How a nanobody's side chains suit a fungal cytochrome b5 domain

The target is a cytochrome b5 heme-binding domain-containing protein from a fungus, and the sequence shown may be only one domain of it. Cytochrome b5 domains are small folds that hold a heme group and typically take part in electron transfer.

Target: MLWQTYTPAELSRFDGSSEQDKRILMGVQGRVFDVTASAGFYGPGGPYENFAGRDASRGLALQSFDADVLTPTDQPLDTLQDLTQAQKENLQGWLEMYANKYTECGEIRNPPLK

The binder is a nanobody, a single antibody domain that makes contact mostly through three loops, CDR1 to CDR3. Residues in both chains are counted in order from the first one shown, not by an antibody numbering scheme.

Starting nanobody: EVKLVESGGGLVQPGGSLRLSCAASGSIFIFDPMGWYRQTPGKQRDLVADITSDDASLYGDSVKGRFTISRDNTKNTVYLQMNSLKPEDTAVYYCYGYREGEDFYWGQGTQVTVSS

Predicted starting complex, target first:
Amino acid sequence: MLWQTYTPAELSRFDGSSEQDKRILMGVQGRVFDVTASAGFYGPGGPYENFAGRDASRGLALQSFDADVLTPTDQPLDTLQDLTQAQKENLQGWLEMYANKYTECGEIRNPPLK
Amino acid sequence: EVKLVESGGGLVQPGGSLRLSCAASGSIFIFDPMGWYRQTPGKQRDLVADITSDDASLYGDSVKGRFTISRDNTKNTVYLQMNSLKPEDTAVYYCYGYREGEDFYWGQGTQVTVSS
């Protein structure tokens, strides 16, 4: 059972930069993980800071740190329909690592249509 | 005292290859992940590559396809195979390792120079 549903915009607030809420959350293939215990990696200045508060799925699938591969938080979630089989396997390996290491605390979904 | 020690830097011609190593000493803990940054004079530092204890890896786009990161957890060592080197790869390469609940451990750096 999922705790909270986040839109990409809502998730983006949890990047470790707020003085009032230091939580760092991240999306992987529709699931949201709390990576706050690894703030040295995901927080400001860390090597994975580009993933903080983001749907990181494409970056992980492509094996890329670059923020430019991630969908802007004001656009619909990446469908990932163009991934090769190797890229899908990369993503699944990362997802297993997150699921084993971090607390899952929600899901990420597109905002309701209007 | 935990120390990360880089080796394998040097001078190489464009198109050449180098293999960097970084060994963690003074610790029985496996860092997760371990990886490499580089600092080019006059530029912002770059994330180069990074690898988890389960061999999942990430790369900066400027090196993807040319560099390969690997690790040997039994030696707490990370390797960076650098192929098809270009002058813009010239930098000091710093190893790092992260342990959950602690901060980063950084190496002292090793110079890589790609020049004719």

The site on the target mixes helices and loops. Much of it is greasy or aromatic: Phe41, Pro47, Tyr48, Phe51, Leu60, Phe65 and Trp94. Polar and charged residues lie among these, including Gln63, Ser64, Asp66 and Lys101. In the starting model, the nanobody's Leu58 (CDR2) sits in the middle of the greasy patch, while its Tyr98 and Phe104 (CDR3) reach Phe41. Its Asp50 hydrogen-bonds to the target's Tyr48, and its Tyr59 pairs backbone to backbone with Gln63 and Phe65.

Structures and outcomes here are all computed, and no experiment stands behind them. Each mutant below is compared with the parent sequence, meaning the best design so far.

True or false: Tyr98 to Arg makes the nanobody a weaker binder of the target.

Prediction: True, it becomes far weaker, and the parent sequence stays. Tyr98, in CDR3, rests against the target's Ser38 and Phe41. With Arg98 the model finds no placement it can trust. A likely reason is that a charged chain is a poor substitute for an aromatic ring beside Phe41.

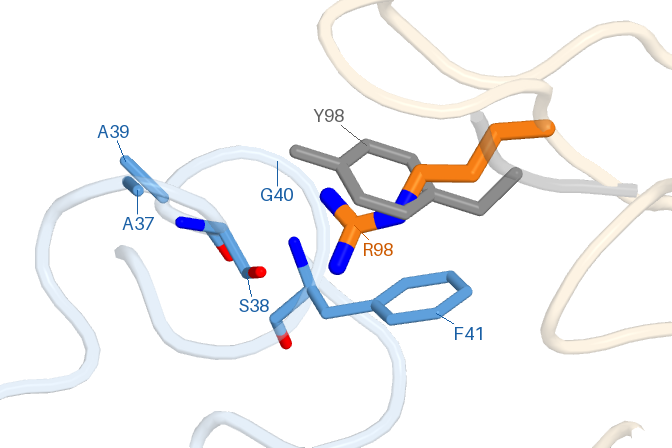
Binder Tyr98 to Arg, laid onto the earlier design's pose, with target residues Ser38 and Phe41 among those drawn; the old side chain is gray, the new one orange and the target blue. Each close-up shows one of several predicted models, with close polar atoms joined by dashes; the text follows the consensus of the predictions, so the two can differ.

May I ask you to tell me whether the mutant with Asp32 to Glu and Asp54 to Tyr binds the target less or more avidly than the parent sequence?

Prediction: More avidly, so this mutant becomes the new parent sequence. Asp32 (CDR1) only grazes the target's Lys101; Glu32 lies against it and adds a hydrogen bond from its own backbone. Asp54 (CDR2) has no lasting contact, whereas Tyr54 reaches Glu96, Met97 and Asn100 and hydrogen-bonds to Asn100. Tyr54's larger surface may help, but the two replacements came together and their shares are unknown.

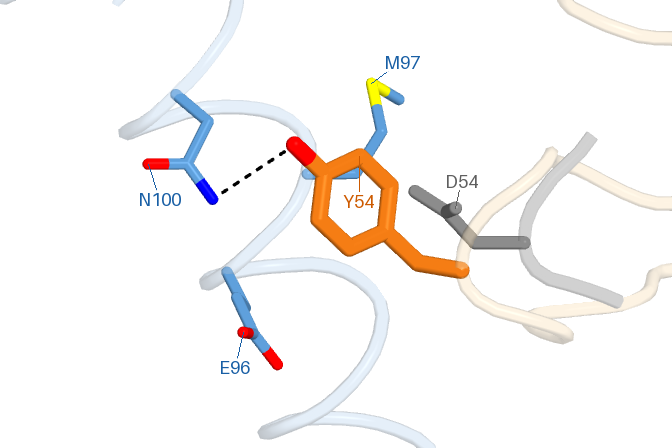
Binder Asp54 to Tyr, with target residues Glu96, Met97 and Asn100.

In which direction does Asp50 to Lys push binding?

Prediction: Downward, and by a large margin; the parent sequence stays. Asp50, in CDR2, hydrogen-bonds to the target's Tyr48 and lies against it. Lys50 leaves the model without a reliable pose. The replacement reverses the charge, which probably spoils this polar contact.

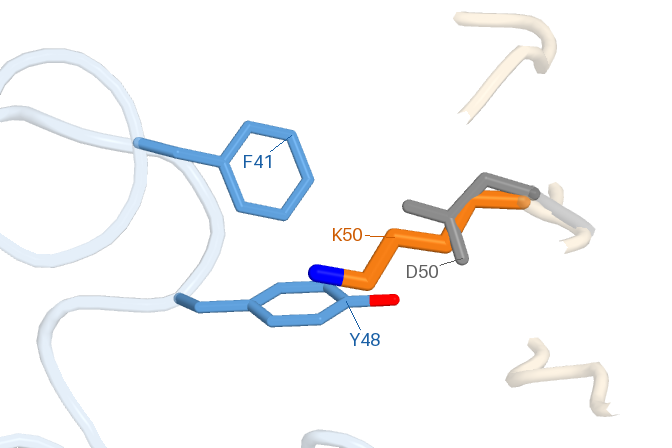
Binder Asp50 to Lys, laid onto the earlier design's pose, with target residues Phe41 and Tyr48.

Imagine a version of this nanobody that differs from the parent sequence only by Ser57 to Ala. How would its affinity for the target compare?

Prediction: Comparable affinity, roughly unchanged, so the parent sequence is kept. Ser57, in CDR2, hydrogen-bonds to the target's Gln63. Ala57 cannot do so through its side chain and merely brushes Gln63 and Trp94. The hydrogen bond therefore seems to add little to the predicted binding.

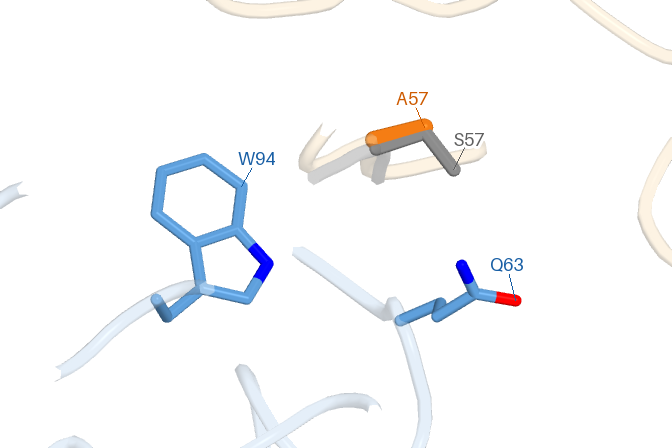
Binder Ser57 to Ala, with target residues Gln63 and Trp94.

True or false: Ser57 to Asp makes the nanobody a weaker binder of the target.

Prediction: True, it becomes weaker, and the parent sequence stays. Asp57 still hydrogen-bonds to the target's Gln63, just as Ser57 does, so the contacts do not explain the loss. The added negative charge is the plainest suspect.

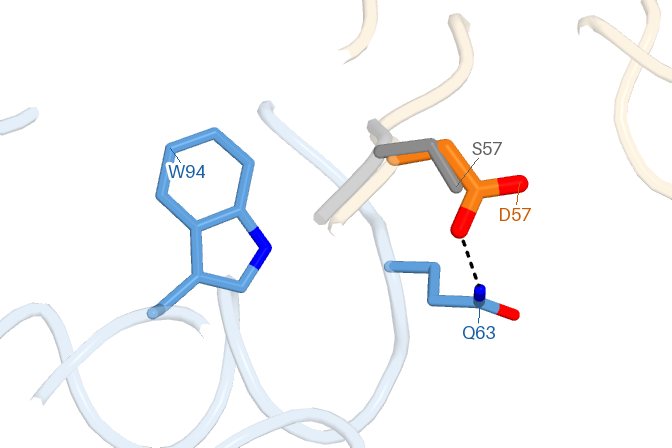
Binder Ser57 to Asp, with target residues Gln63 and Trp94.

May I ask you to tell me whether the Pro33 to Ala mutant binds the target less or more avidly than the parent sequence?

Prediction: Far more avidly, and it becomes the new parent sequence. Residue 33, in CDR1, touches the target's Phe41 before and after. Around it, the nanobody's Asp50 now reaches Phe41 too, and the backbone of Asp61 hydrogen-bonds to the target's Asp66, while Tyr59 loses its side contact with Gln63. Perhaps the smaller alanine lets its neighbors settle better, though these modest shifts hardly account for so large a gain.

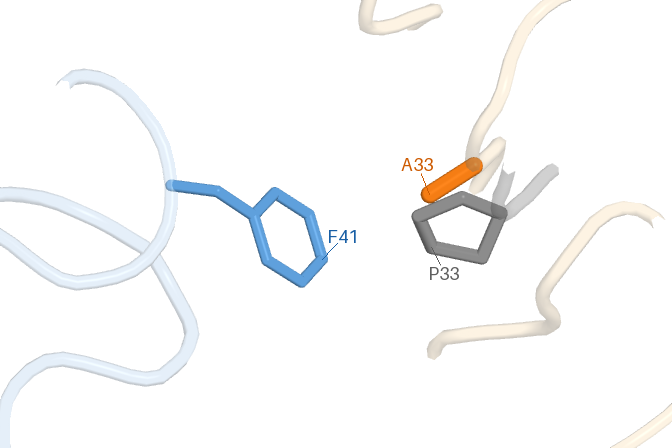
Binder Pro33 to Ala, with target residue Phe41.

In which direction does Tyr96 to Glu push binding?

Prediction: Downward, steeply; the parent sequence stays. In the parent sequence, Tyr96 of CDR3 lies on the target's Pro47. Glu96 keeps no lasting contact, and Asp50 also loses its touch on Phe41, though Leu58 gains one with Ser64. A charged side chain is probably a poor match for nonpolar proline.

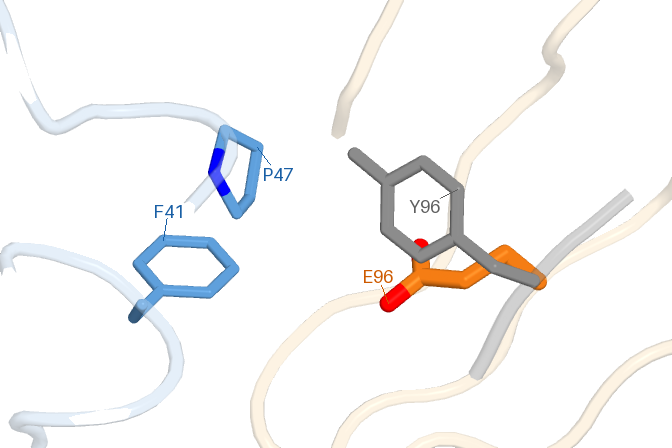
Binder Tyr96 to Glu, with target residues Phe41 and Pro47.

Imagine a version of this nanobody that differs from the parent sequence only by Tyr96 to Met and Glu100 to Phe. How would its affinity for the target compare?

Prediction: Far lower affinity than the reference, so the parent sequence is kept. Met96 leaves the target's Pro47 for Phe41, while Phe100, also in CDR3, still meets Ala37 as Glu100 did. Elsewhere, Asp50 loses Phe41 and Asp61 loses its backbone hydrogen bond to Asp66, although Tyr54 regains a hydrogen bond to Asn100. The mutant gives up an aromatic ring and a negative charge at once, and nothing here separates the two.

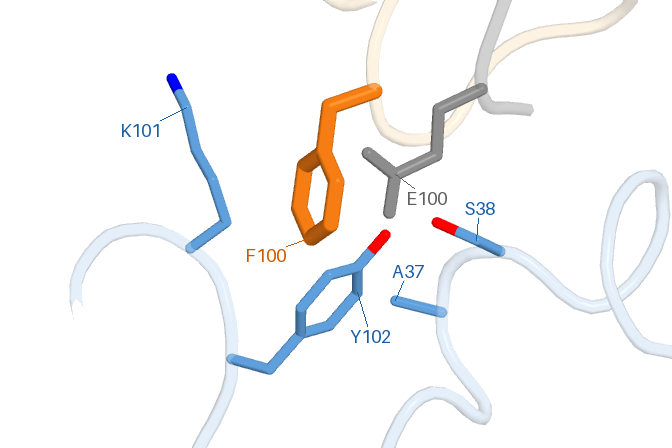
Binder Glu100 to Phe, with target residues Ala37, Ser38, Lys101 and Tyr102.

True or false: Tyr98 to Lys makes the nanobody a stronger binder of the target.

Prediction: False, it becomes weaker, and the parent sequence stays. Lys98 still touches the target's Gly40 and Phe41 but gives up Ser38. The nanobody's Tyr54 also loses Met97, and Ser57 loses its backbone hydrogen bond to Gln63. As with arginine, a positive charge has probably replaced a more suitable aromatic ring.

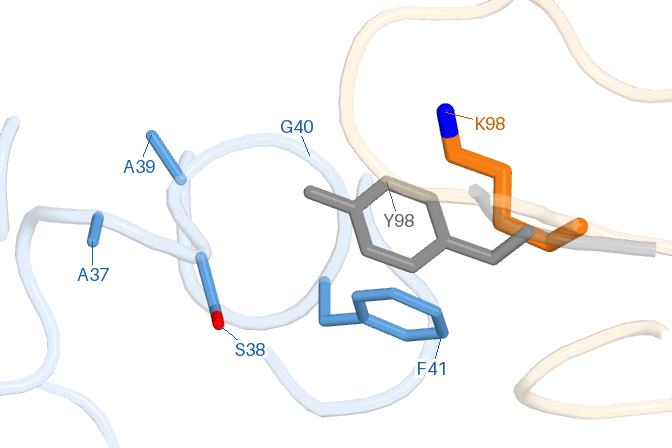
Binder Tyr98 to Lys, with target residues Ser38, Gly40 and Phe41 among those drawn.

May I ask you to tell me whether the Ser57 to Ala mutant, now built on the parent sequence that carries Ala33, binds the target less or more avidly?

Prediction: Equally avidly, or nearly so; the parent sequence stays. Here Ser57 hydrogen-bonds to the target's Gln63 through both backbone and side chain, while Ala57 only skims Gln63 and Trp94. The small, uncharged replacement again seems to be tolerated.

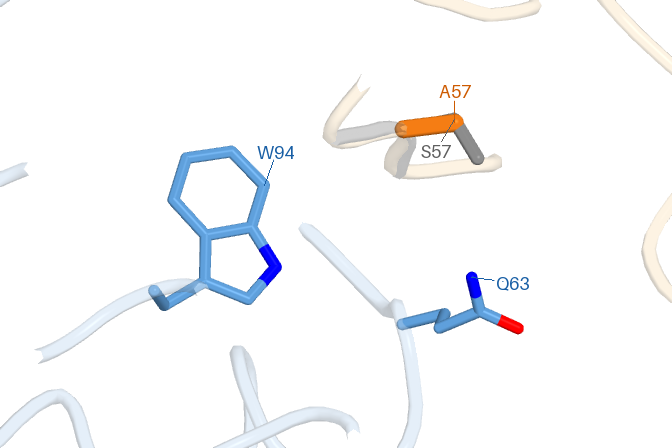
Binder Ser57 to Ala in the later parent sequence, with target residues Gln63 and Trp94.

In which direction does Thr52 to Ala push binding?

Prediction: Nowhere; it stays put, and so does the parent sequence. Thr52, in CDR2, lies against the target's Trp94, and Ala52 makes only a faint contact there. The threonine side chain evidently contributes little to the predicted binding.

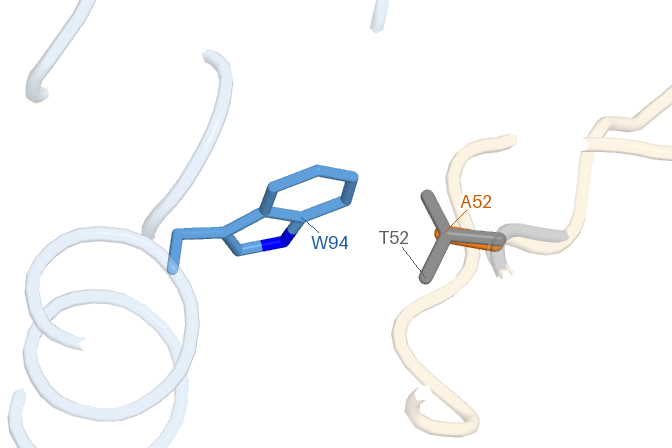
Binder Thr52 to Ala, with target residue Trp94.

Imagine a version of this nanobody that differs from the parent sequence only by Ala56 to Asp and Phe104 to Leu. How would its affinity for the target compare?

Prediction: Lower affinity than the reference, so the parent sequence is kept. Asp56, in CDR2, still touches the target's Trp94, as Ala56 did. Leu104, in CDR3, holds on to Pro47 but loses Gly40 and Phe41, which Phe104 had reached. The lost ring and the added charge are both plausible causes, and the pair cannot be split.

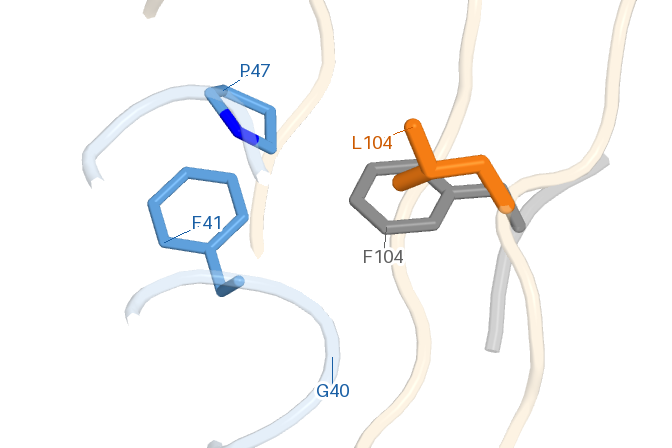
Binder Phe104 to Leu, with target residues Gly40, Phe41 and Pro47.

True or false: Leu58 to Phe together with Tyr59 to Asp makes the nanobody a weaker binder of the target.

Prediction: True, it becomes far weaker; the parent sequence stays. Phe58 covers most of what Leu58 did, though it misses the target's Phe51. Asp59 loses the paired backbone hydrogen bonds with Gln63 and Phe65. Glu100 gains a salt bridge with Lys101, which does not make up the difference. The lost backbone pairing may matter most, but the two replacements were not tried apart.

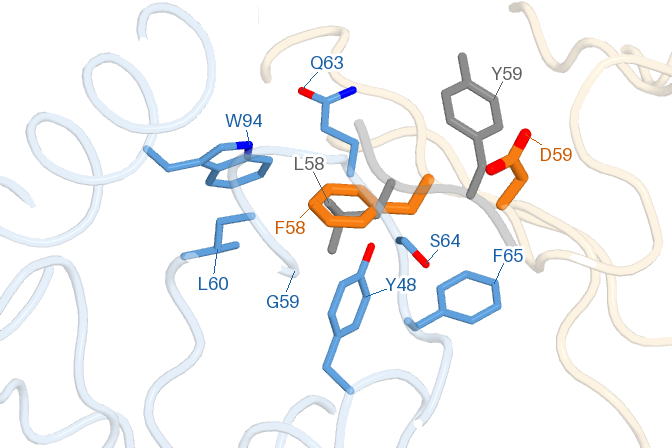
Binder Leu58 to Phe and Tyr59 to Asp, with target residues Tyr48, Leu60, Gln63, Phe65 and Trp94 among those drawn.

May I ask you to tell me whether the Phe104 to Gln mutant binds the target less or more avidly than the parent sequence?

Prediction: Far less avidly, and the parent sequence stays. Phe104 lies against the target's Gly40, Phe41 and Pro47; Gln104 skims Gly40, Gly46 and Pro47 and misses Phe41. A polar chain probably cannot replace the greasy ring here.

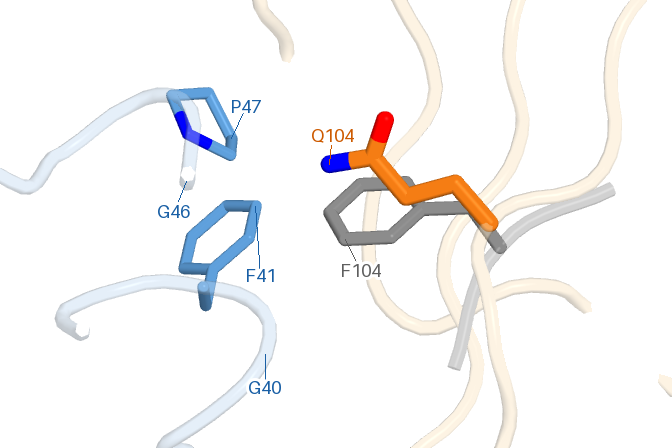
Binder Phe104 to Gln, with target residues Gly40, Phe41, Gly46 and Pro47.

In which direction does Phe104 to Tyr push binding?

Prediction: Downward; the parent sequence stays. Tyr104 keeps the target's Pro47 and gains a side-chain hydrogen bond to the backbone of Gly40, but it loses Phe41. The new hydrogen bond apparently does not repay the lost greasy contact.

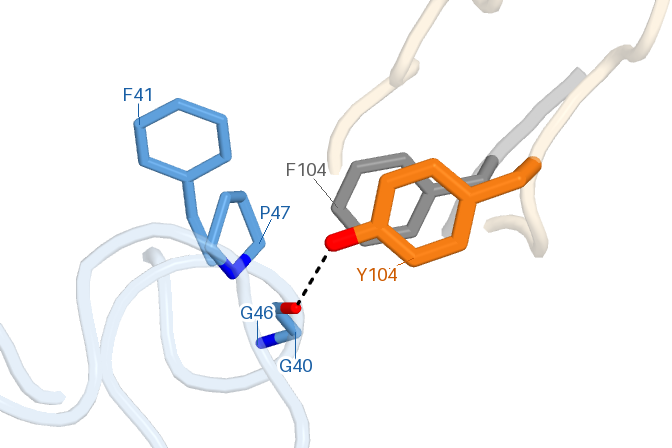
Binder Phe104 to Tyr, with target residues Gly40, Phe41, Gly46 and Pro47.

Imagine a version of this nanobody that differs from the parent sequence only by Tyr98 to Trp. How would its affinity for the target compare?

Prediction: Higher affinity than the reference, so this mutant becomes the new parent sequence. Trp98 stays on the target's Ser38 and Phe41, though it gives up Gly40, and Asp50 loses Phe41. The contact list does not grow, so the reason is uncertain; tryptophan's larger aromatic surface may suit Phe41.

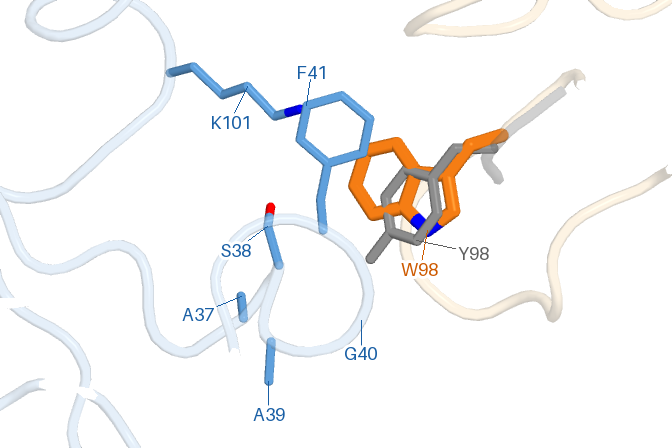
Binder Tyr98 to Trp, with target residues Ser38, Gly40, Phe41 and Lys101 among those drawn.

True or false: Ala56 to Arg together with Leu58 to Asn makes the nanobody a stronger binder of the target.

Prediction: False, it becomes weaker, and the parent sequence stays. Arg56 touches the target's Gly93 as well as Trp94. Asn58 gains hydrogen bonds to Tyr48 and to the backbone of Ser64 but loses Phe51 and Leu60. Putting a polar side chain in a greasy pocket is a likely cost, though the arginine's share is unknown.

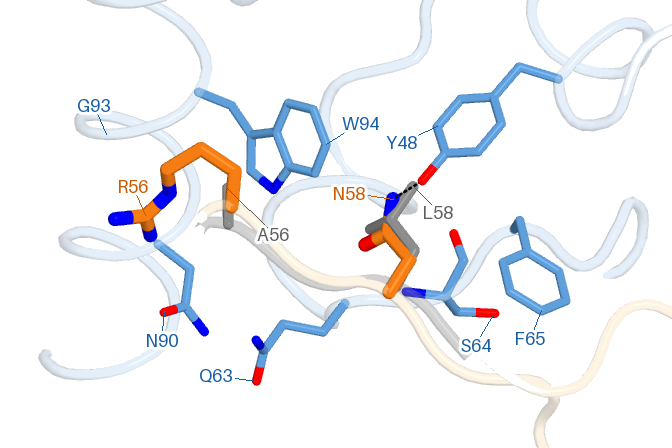
Binder Leu58 to Asn and Ala56 to Arg, with target residues Tyr48, Ser64, Phe65, Gly93 and Trp94 among those drawn.

May I ask you to tell me whether the Tyr96 to Gly mutant binds the target less or more avidly than the parent sequence?

Prediction: Far less avidly; the parent sequence stays. Tyr96 lies on the target's Pro47, and Gly96, with no side chain to offer, keeps no lasting contact. Losing the ring is the simplest explanation.

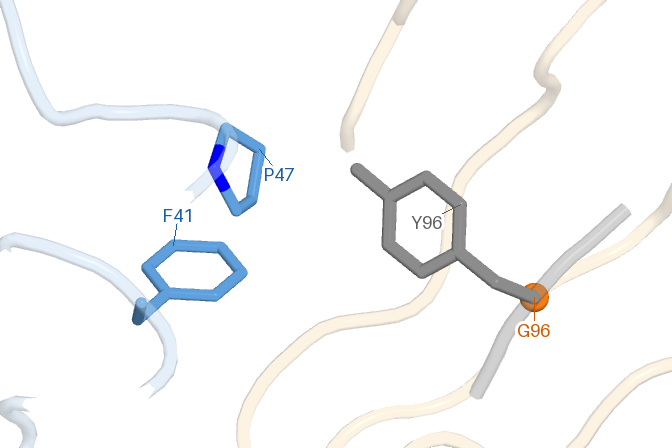
Binder Tyr96 to Gly, with target residues Phe41 and Pro47.

In which direction does Ala56 to Leu push binding?

Prediction: Upward, and the mutant replaces the parent sequence. Ala56 touches only the target's Trp94, while Leu56 also reaches Gly93 and Met97. The larger greasy side chain probably covers more of this nonpolar surface.

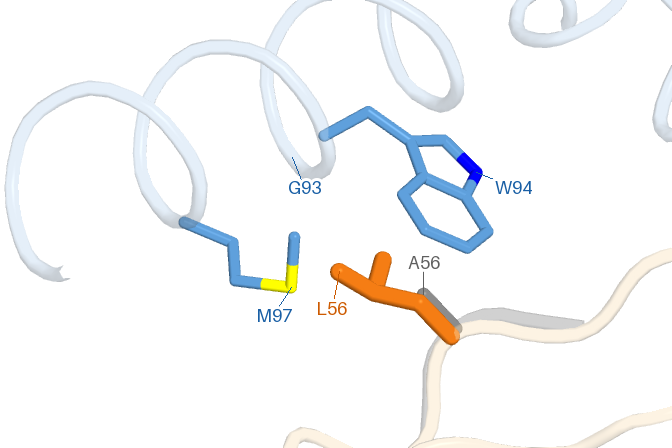
Binder Ala56 to Leu, with target residues Gly93, Trp94 and Met97.

That last mutant is the overall best, and it is predicted to bind far better than the starting nanobody. It carries Glu32, Ala33, Tyr54, Leu56 and Trp98.

Final nanobody: EVKLVESGGGLVQPGGSLRLSCAASGSIFIFEAMGWYRQTPGKQRDLVADITSYDLSLYGDSVKGRFTISRDNTKNTVYLQMNSLKPEDTAVYYCYGWREGEDFYWGQGTQVTVSS

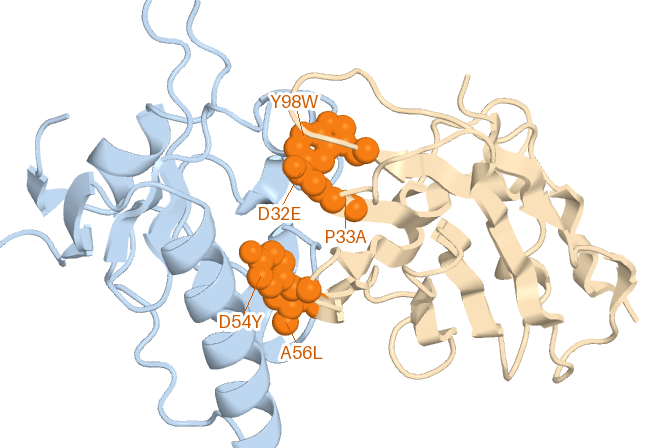
The whole final complex, with the target pale blue, the nanobody pale orange and the side chains that differ from the start shown as orange spheres.

What does this target want from a binder? The predictions favor aromatic side chains in CDR3: Trp at 98, beside the target's Phe41, and Phe at 104, against Phe41 and Pro47. Lys or Arg at 98 and Gln or Tyr at 104 are all predicted to cost binding. Tyr96 also looks important, since Glu and Gly both fare far worse, even though it makes no notable contact in the final model.

In CDR2, the predictions favor Leu at 56, over the target's Trp94 and Met97, and Asp at 50, beside Tyr48, where Lys does badly. Leu58 and Tyr59 are best left alone, with the caution that each was changed only alongside another residue. Positions 52 and 57 tolerate alanine, but Asp at 57 is disfavored. In CDR1, Ala is strongly preferred to Pro at 33. Glu32, which forms a salt bridge with the target's Lys101 in the final model, and Tyr54 helped as a pair, so neither can claim the gain alone.

Overall, the predictions favor greasy and aromatic side chains over the target's nonpolar patch, and they warn against placing charged or polar ones there. An extra hydrogen bond did not make up for lost greasy contact at 104.